# Recognition of the Glr2527 protein by a minibinder

The target is the Glr2527 protein from Cyanobacteriota.

Target sequence: MFHATCLSKRYPTVKESTVADSTQIAENLDKTIAALQQGLTAIPPEQAVVVIDTWQQQLQGTDLAEDLGQLKAALTSGDVTGESLKAVLTDLGEDTGEVAADAGGEVATKLQQLSKLLTQAGGSL

Starting binder sequence: SEELRRAMRERRRAREEEMRQMREELERMPESEESRMFRRLLNYAEPILDTLFELAEEDPSFAPIYQAMNDVFMIILAIMLRRLNN

Predicted structure:
Amino acid sequence: MFHATCLSKRYPTVKESTVADSTQIAENLDKTIAALQQGLTAIPPEQAVVVIDTWQQQLQGTDLAEDLGQLKAALTSGDVTGESLKAVLTDLGEDTGEVAADAGGEVATKLQQLSKLLTQAGGSL
Amino acid sequence: SEELRRAMRERRRAREEEMRQMREELERMPESEESRMFRRLLNYAEPILDTLFELAEEDPSFAPIYQAMNDVFMIILAIMLRRLNN
Repeated sequence: MFHATCLSKRYPTVKESTVADSTQIAENLDKTIAALQQGLTAIPPEQAVVVIDTWQQQLQGTDLAEDLGQLKAALTSGDVTGESLKAVLTDLGEDTGEVAADAGGEVATKLQQLSKLLTQAGGSL
Repeated sequence: SEELRRAMRERRRAREEEMRQMREELERMPESEESRMFRRLLNYAEPILDTLFELAEEDPSFAPIYQAMNDVFMIILAIMLRRLNN
């Protein structure tokens, strides 16, 4: 569940934390940008875990955060199999769809498209 | 905020460069069901993420959703590419 910053009428936990969250969000984005600029295919899985952990904390209390926890566990254990990736992709697709239902407008349409893509990828593995 | 928008633009540039590199690696790979799925994910997700970026630029309240989906999707692509290279 996202806090107040972006979807206040769609996410009931959106409160005055928007200003404080924007500073934390910017710091987290800088860490993520540094990892992405190195190329995630070239960096160790433990750096990918740092990126996922950052977003898991930002999305705390949501089903998306639980999905990110599953992905993080797979990377940490080194057990990224077809079966584990299939499960994570399917769950992310379903939970992205729930976020889309709350968003509205073009954001909802694009999240629905991503939800479908993730679910299809999970089904094809 | 201006910091959030700057971070979004920098993240978009990083994604574009990484996706370009992933496409180059894909061209050197034999065709398989997994490589076709990877190409589908790469080709379909990019315009969707670009559209989400533009919407988040107009309404910064969606920036956290855009950035989270951008980063998570790029990590998934990276995992799949490593599997294809093994």

Every structure and every change in binding described here is a computational prediction, not a measurement.

## The binder's second and third helices

The first mutant, Phe62Met with Asp71Ile, is disfavored by the calculation. In the starting design, Phe62 rests against target Leu7 and Val107, while Asp71 touches target Thr32 and hydrogen-bonds to Trp55. Isoleucine cannot form that bond, but the mutant has no reliable placement on the target, so neither substitution can be singled out.

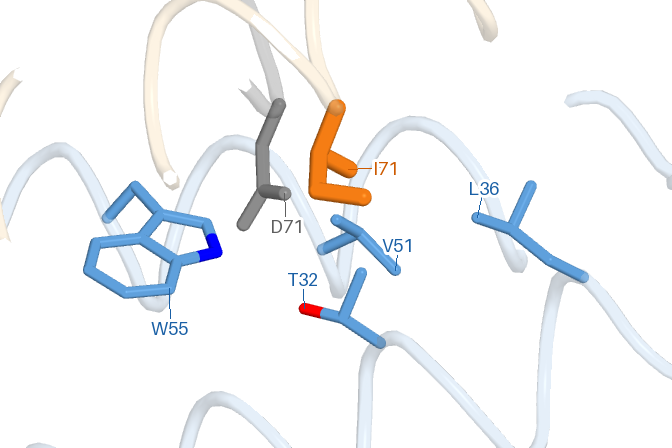
Asp71Ile near target Thr32, Leu36, Val51 and Trp55, with the old side chain gray, the new one orange and target residues blue. The close-ups each come from a single predicted structure, whose polar contacts are dashed; the text counts only contacts that most of the models share.

Leu41Glu with Met80Gln is expected to give a weaker binder. Neither original residue touches the target steadily, and the mutant's position is uncertain, so contacts do not explain the loss. Both substitutions make a nonpolar side chain polar, which might disturb the binder's own packing.

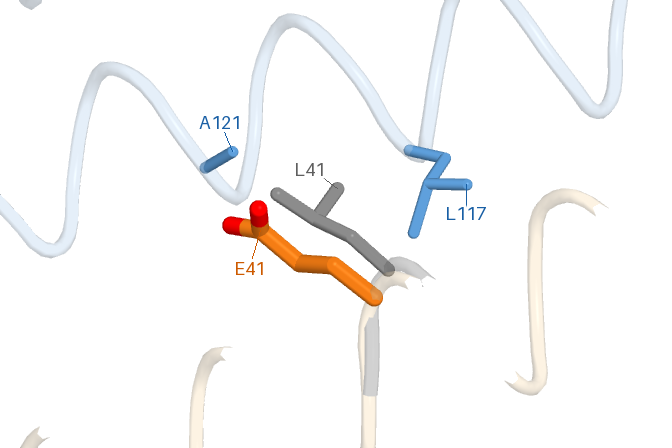
Leu41Glu, overlaid on the earlier pose, with target Leu117 and Ala121.

Predicted affinity decreases with Tyr44Phe and Gln67Asn. Tyr44 only grazes target Leu117, whereas Gln67 lies against target Leu29 and Trp55. The shorter asparagine may not reach that surface, though no dependable arrangement emerges to check this.

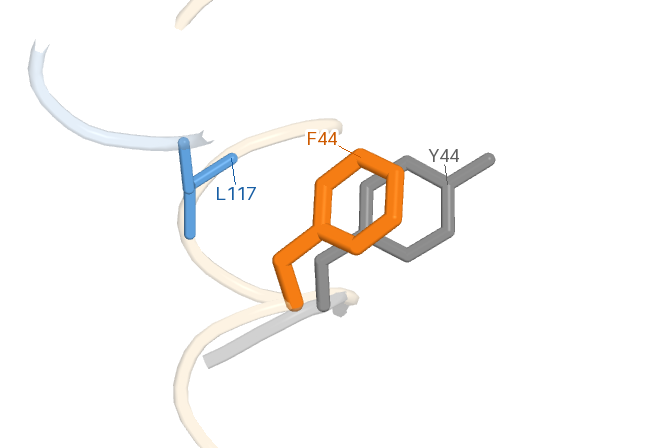
Tyr44Phe, overlaid on the earlier pose, beside target Leu117.

## The edges of the interface

Arg83Tyr leaves predicted affinity essentially unchanged and is not kept. Near the end of the binder's third helix, arginine brushes target Val80 and Thr81, and tyrosine brushes Gly78. Such glancing contact probably offers little to either side chain.

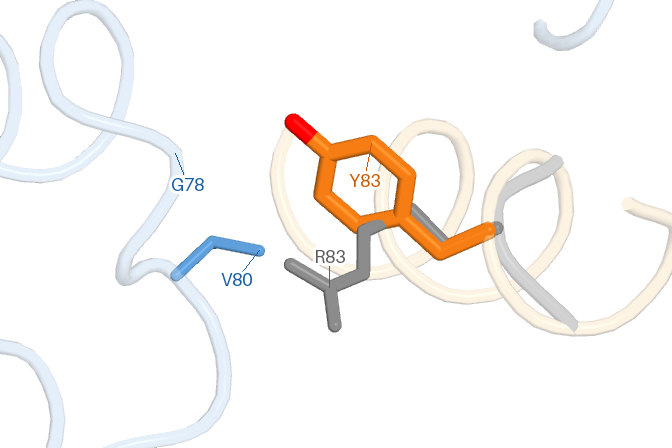
Arg83Tyr with target Gly78 and Val80, the old binder overlaid on the new pose.

Ala7Ile, in the first helix, is expected neither to help nor to hurt. Isoleucine meets the same target residue as alanine, Leu29. Binder Pro64 and Ile65 gain contacts with target Ile25 and Tyr11, respectively, without a net predicted benefit.

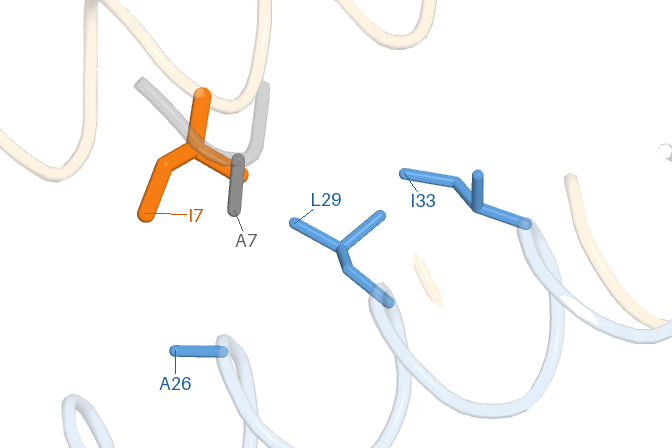
Ala7Ile among target Ala26, Leu29 and Ile33.

The calculation is indifferent to Ser61Pro with Pro64Glu. Binder loop position 61 makes no lasting contact as either residue, while position 64 trades a faint touch on target Trp55 for contact with Ile25. The starting sequence remains the best design so far.

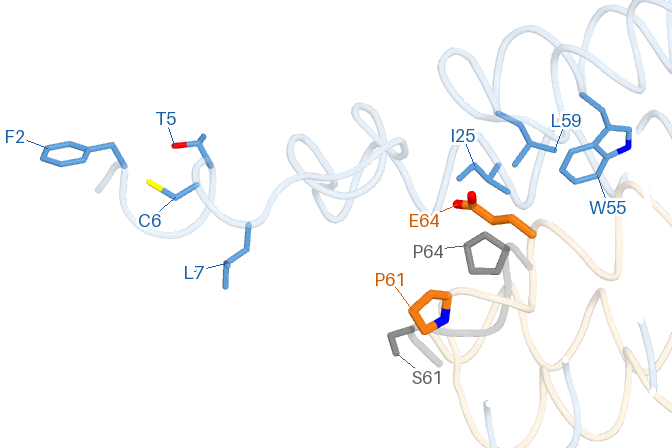
Ser61Pro and Pro64Glu, with target residues including Leu7, Ile25, Trp55 and Leu59.

The mutant combining Glu18Gln, Leu55Tyr and Ile76Tyr is expected to bind more weakly. Beforehand, Glu18 skims target Leu36, Gly39 and Leu40, binder Leu55 sits against target Val107, and Ile76 has no stable partner. The bulky tyrosines may crowd the interface, but the mutant's binding geometry is unresolved.

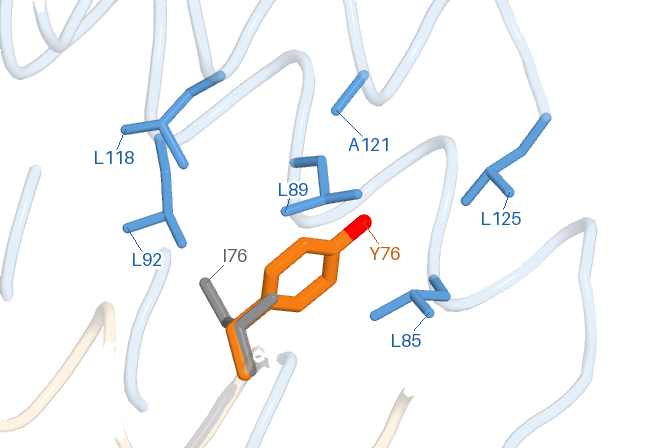
Ile76Tyr, overlaid on the earlier pose, with target residues including Leu85, Leu89 and Leu118.

## The first helix and the loop facing target Val107

Ala7Phe with Phe62Leu is favored by the calculation and becomes the best design so far. The larger Phe7 reaches target Ile33 as well as Leu29, while Leu62 keeps target Val107 but releases Leu7. The binder shifts, letting its Glu18 hydrogen-bond to the backbone of target Thr41 and its Phe73 meet target Leu114. The gain may come from either substitution or from this repositioning.

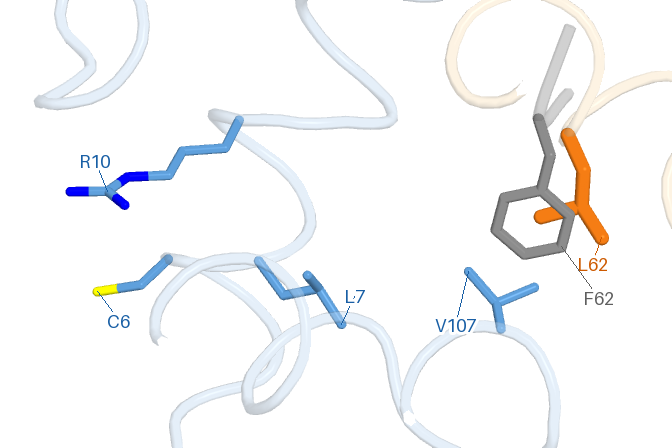
Phe62Leu with target Cys6, Leu7, Arg10 and Val107.

Adding Glu18Lys, Leu62Arg and Arg83His greatly increases predicted affinity, and all three are carried forward. Arg62 exchanges nonpolar contact with target Val107 for a salt bridge to Asp102. Lys18 lies against target Leu40 instead of bonding to Thr41, and His83 loses the bond that arginine had by now made to the backbone of target Val80. The binder moves again, and its Arg40 hydrogen-bonds to the backbone of target Ser124. The salt bridge is a plausible contributor, though this mutant does not isolate it.

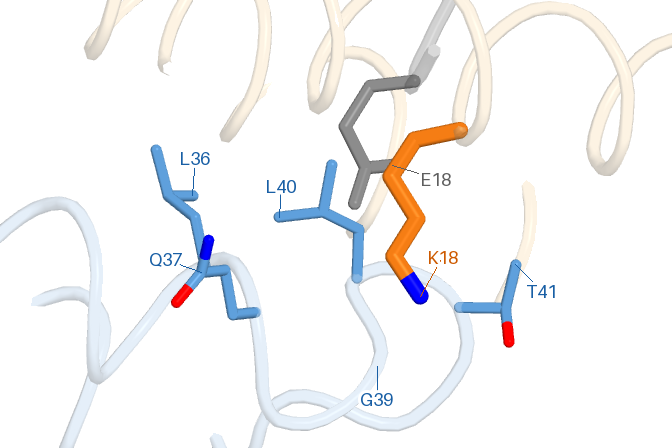
Glu18Lys beside target Leu36, Gln37, Gly39, Leu40 and Thr41.

## Nonpolar surfaces and charge pairs

Ile65Leu with Ile79Glu is expected to hurt severely. In the best design so far, Ile65 contacts target Tyr11 and Leu64, and Ile79 contacts target Leu75 and Val80. The mutant cannot be placed with confidence. A carboxylate against leucine and valine seems the likelier problem, since burying an unpaired charge is costly.

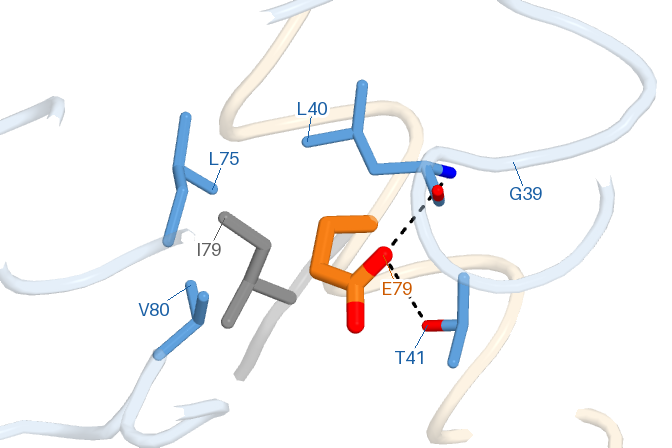
Ile79Glu with target residues including Leu40, Leu75 and Val80.

Predicted affinity falls sharply with Tyr44Asp, Glu54Gly and Glu58Lys. Tyr44 now covers target Gln120, Ala121 and Ser124, whereas aspartate meets only Leu117. Both glutamates form salt bridges with target Lys110, and neither replacement holds a steady contact. Binder Arg40 also loses target Ser124. Any of these losses could contribute, and glycine may weaken the second helix as well.

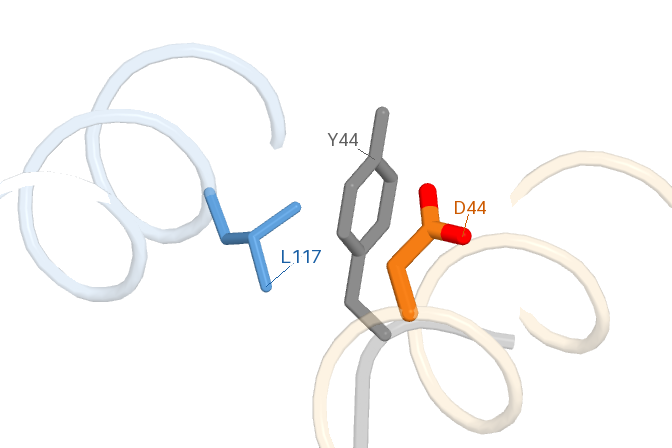
Tyr44Asp beside target Leu117, the old binder overlaid on the new pose.

Arg62Leu alone is strongly disfavored by the calculation. Leucine cannot form the salt bridge to target Asp102, and the complex no longer has a well-defined arrangement. An earlier design accommodated Leu62, but the present one evidently depends on arginine, probably for its reach and polar end.

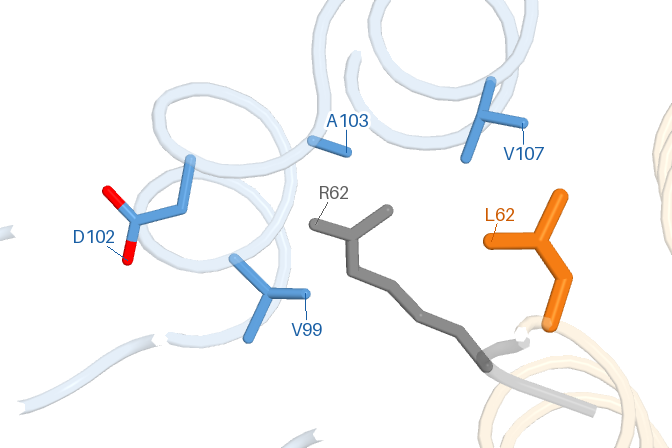
Arg62Leu with target Val99, Asp102, Ala103 and Val107.

## The contacts with target Lys110 and Trp55

Pro47Leu, Glu54Gln and Asp71Ser together are expected to make a much weaker binder. Pro47 rests on target Leu117, Glu54 pairs with target Lys110, and Asp71 hydrogen-bonds to target Thr32 and Trp55. Glutamine lacks the charge for a salt bridge, and serine may be too short to replace aspartate. With the mutant's placement uncertain, these remain inferences.

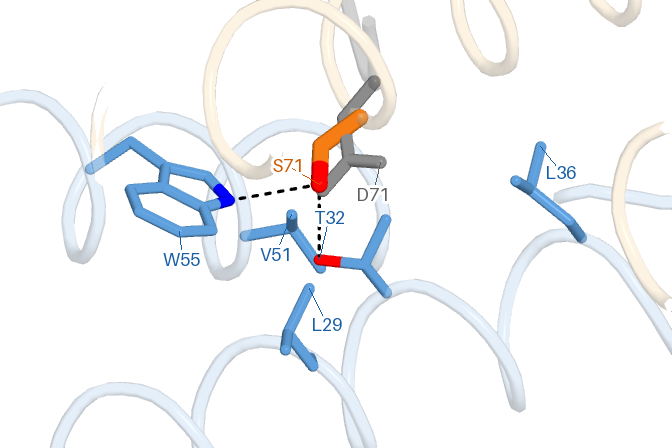
Asp71Ser with target residues including Thr32 and Trp55.

With Pro47Ile, Glu58Ser and Gln67Leu, predicted affinity stays about level, and the mutant is set aside. Ile47 preserves contact with target Leu117, as Leu67 does with target Leu29 and Trp55. Ser58 gives up the salt bridge to target Lys110, but also removes a negative charge near target Glu106. These effects may offset each other, so Glu58 appears dispensable in this combination.

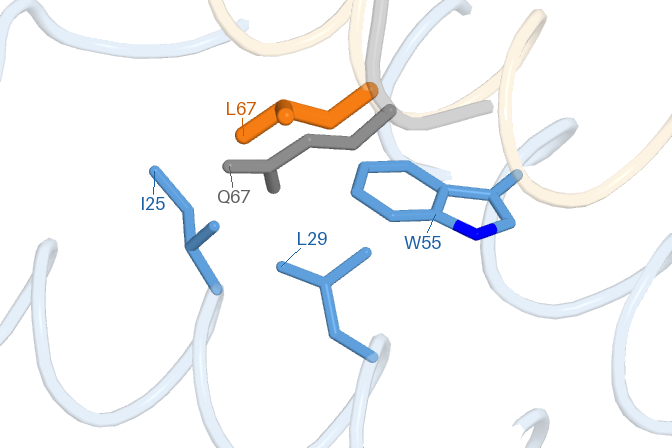
Gln67Leu with target Ile25, Leu29 and Trp55.

Glu58Gln with Asp71Gln brings a large decrease in predicted affinity. Gln58 makes only faint contact with target Lys110. Gln71 still touches target Thr32 and Trp55 but hydrogen-bonds to neither, and binder Arg82 loses its bond to the backbone of target Ile43. Since the preceding mutant tolerates losing the Glu58 salt bridge, position 71 is the stronger suspect.

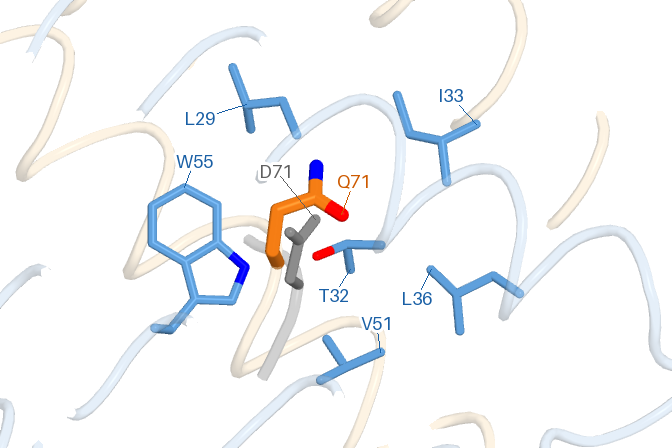
Asp71Gln with target residues including Thr32, Leu36 and Trp55.

## The second helix along the target's last helix

Arg40Lys with Ser61Asn is expected to hurt considerably. Lys40 keeps the positive charge and still touches target Ser124, but lacks arginine's hydrogen bond to that residue's backbone. Binder position 61 slips from contact with target Thr13 to a slight touch on Val14. A new bond from binder Tyr44 to target Ser124 apparently does not compensate.

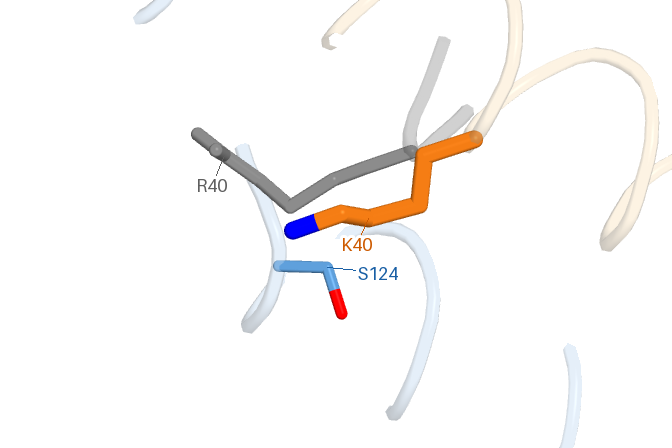
Arg40Lys beside target Ser124.

Leu52Ala is favored by the calculation and is kept. Leucine contacts target Leu114, while alanine has no steady partner. Elsewhere, binder Leu41 gains target Ala121 and Leu125, and binder Thr51 hydrogen-bonds to target Gln113, although the first helix loses contacts with target Leu29 and Leu40. The smaller side chain may let the second helix settle more comfortably against the target.

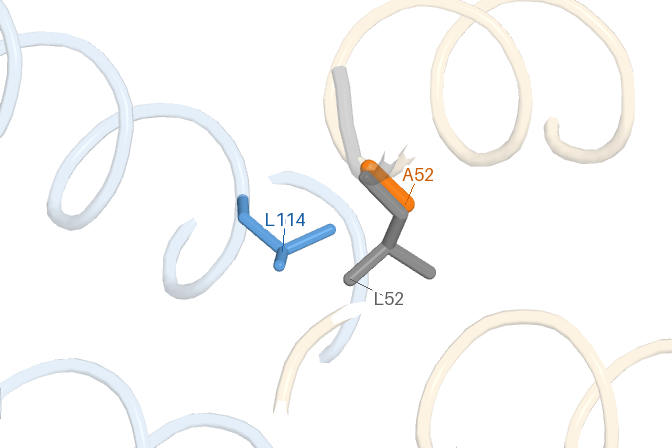
Leu52Ala beside target Leu114.

## What the target asks of a binder

The best design overall carries Ala7Phe, Glu18Lys, Leu52Ala, Phe62Arg and Arg83His. It is expected to be a much stronger binder than the starting design, and its interface is modelled with confidence.

Final binder sequence: SEELRRFMRERRRAREEKMRQMREELERMPESEESRMFRRLLNYAEPILDTAFELAEEDPSRAPIYQAMNDVFMIILAIMLRHLNN

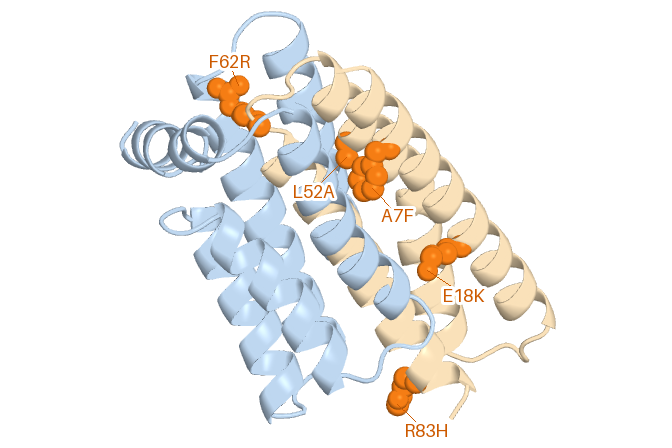
The final complex, with the target pale blue, the binder pale orange and side chains that differ from the start shown as orange spheres.

The predictions favor a broad nonpolar interface carried by the binder's second and third helices. On the second, Leu41, Tyr44, Ile48 and Leu55 cover the target from Val107 to Leu125. On the third, Ile65, Met69, Val72, Phe73, Ile76 and Ile79 meet a leucine-rich target surface that includes Leu64, Leu68, Leu75 and Leu89. Position 52 is better small, with alanine preferred to leucine.

Among the binder's polar residues, the clearest preference is for arginine at 62, which in the final model hydrogen-bonds to the backbone of target Asp102 and rests against Tyr11. The predictions also support aspartate at 71 for target Trp55, glutamate at 54 for target Lys110, and arginine at 40 for the backbone of target Ser124, although these were only changed alongside other positions.

The calculations discourage mutants that remove these polar partners, put a negative charge at binder position 41, 44 or 79, or introduce tyrosines at 55 and 76 together. Binder positions 7 and 83 appear more permissive.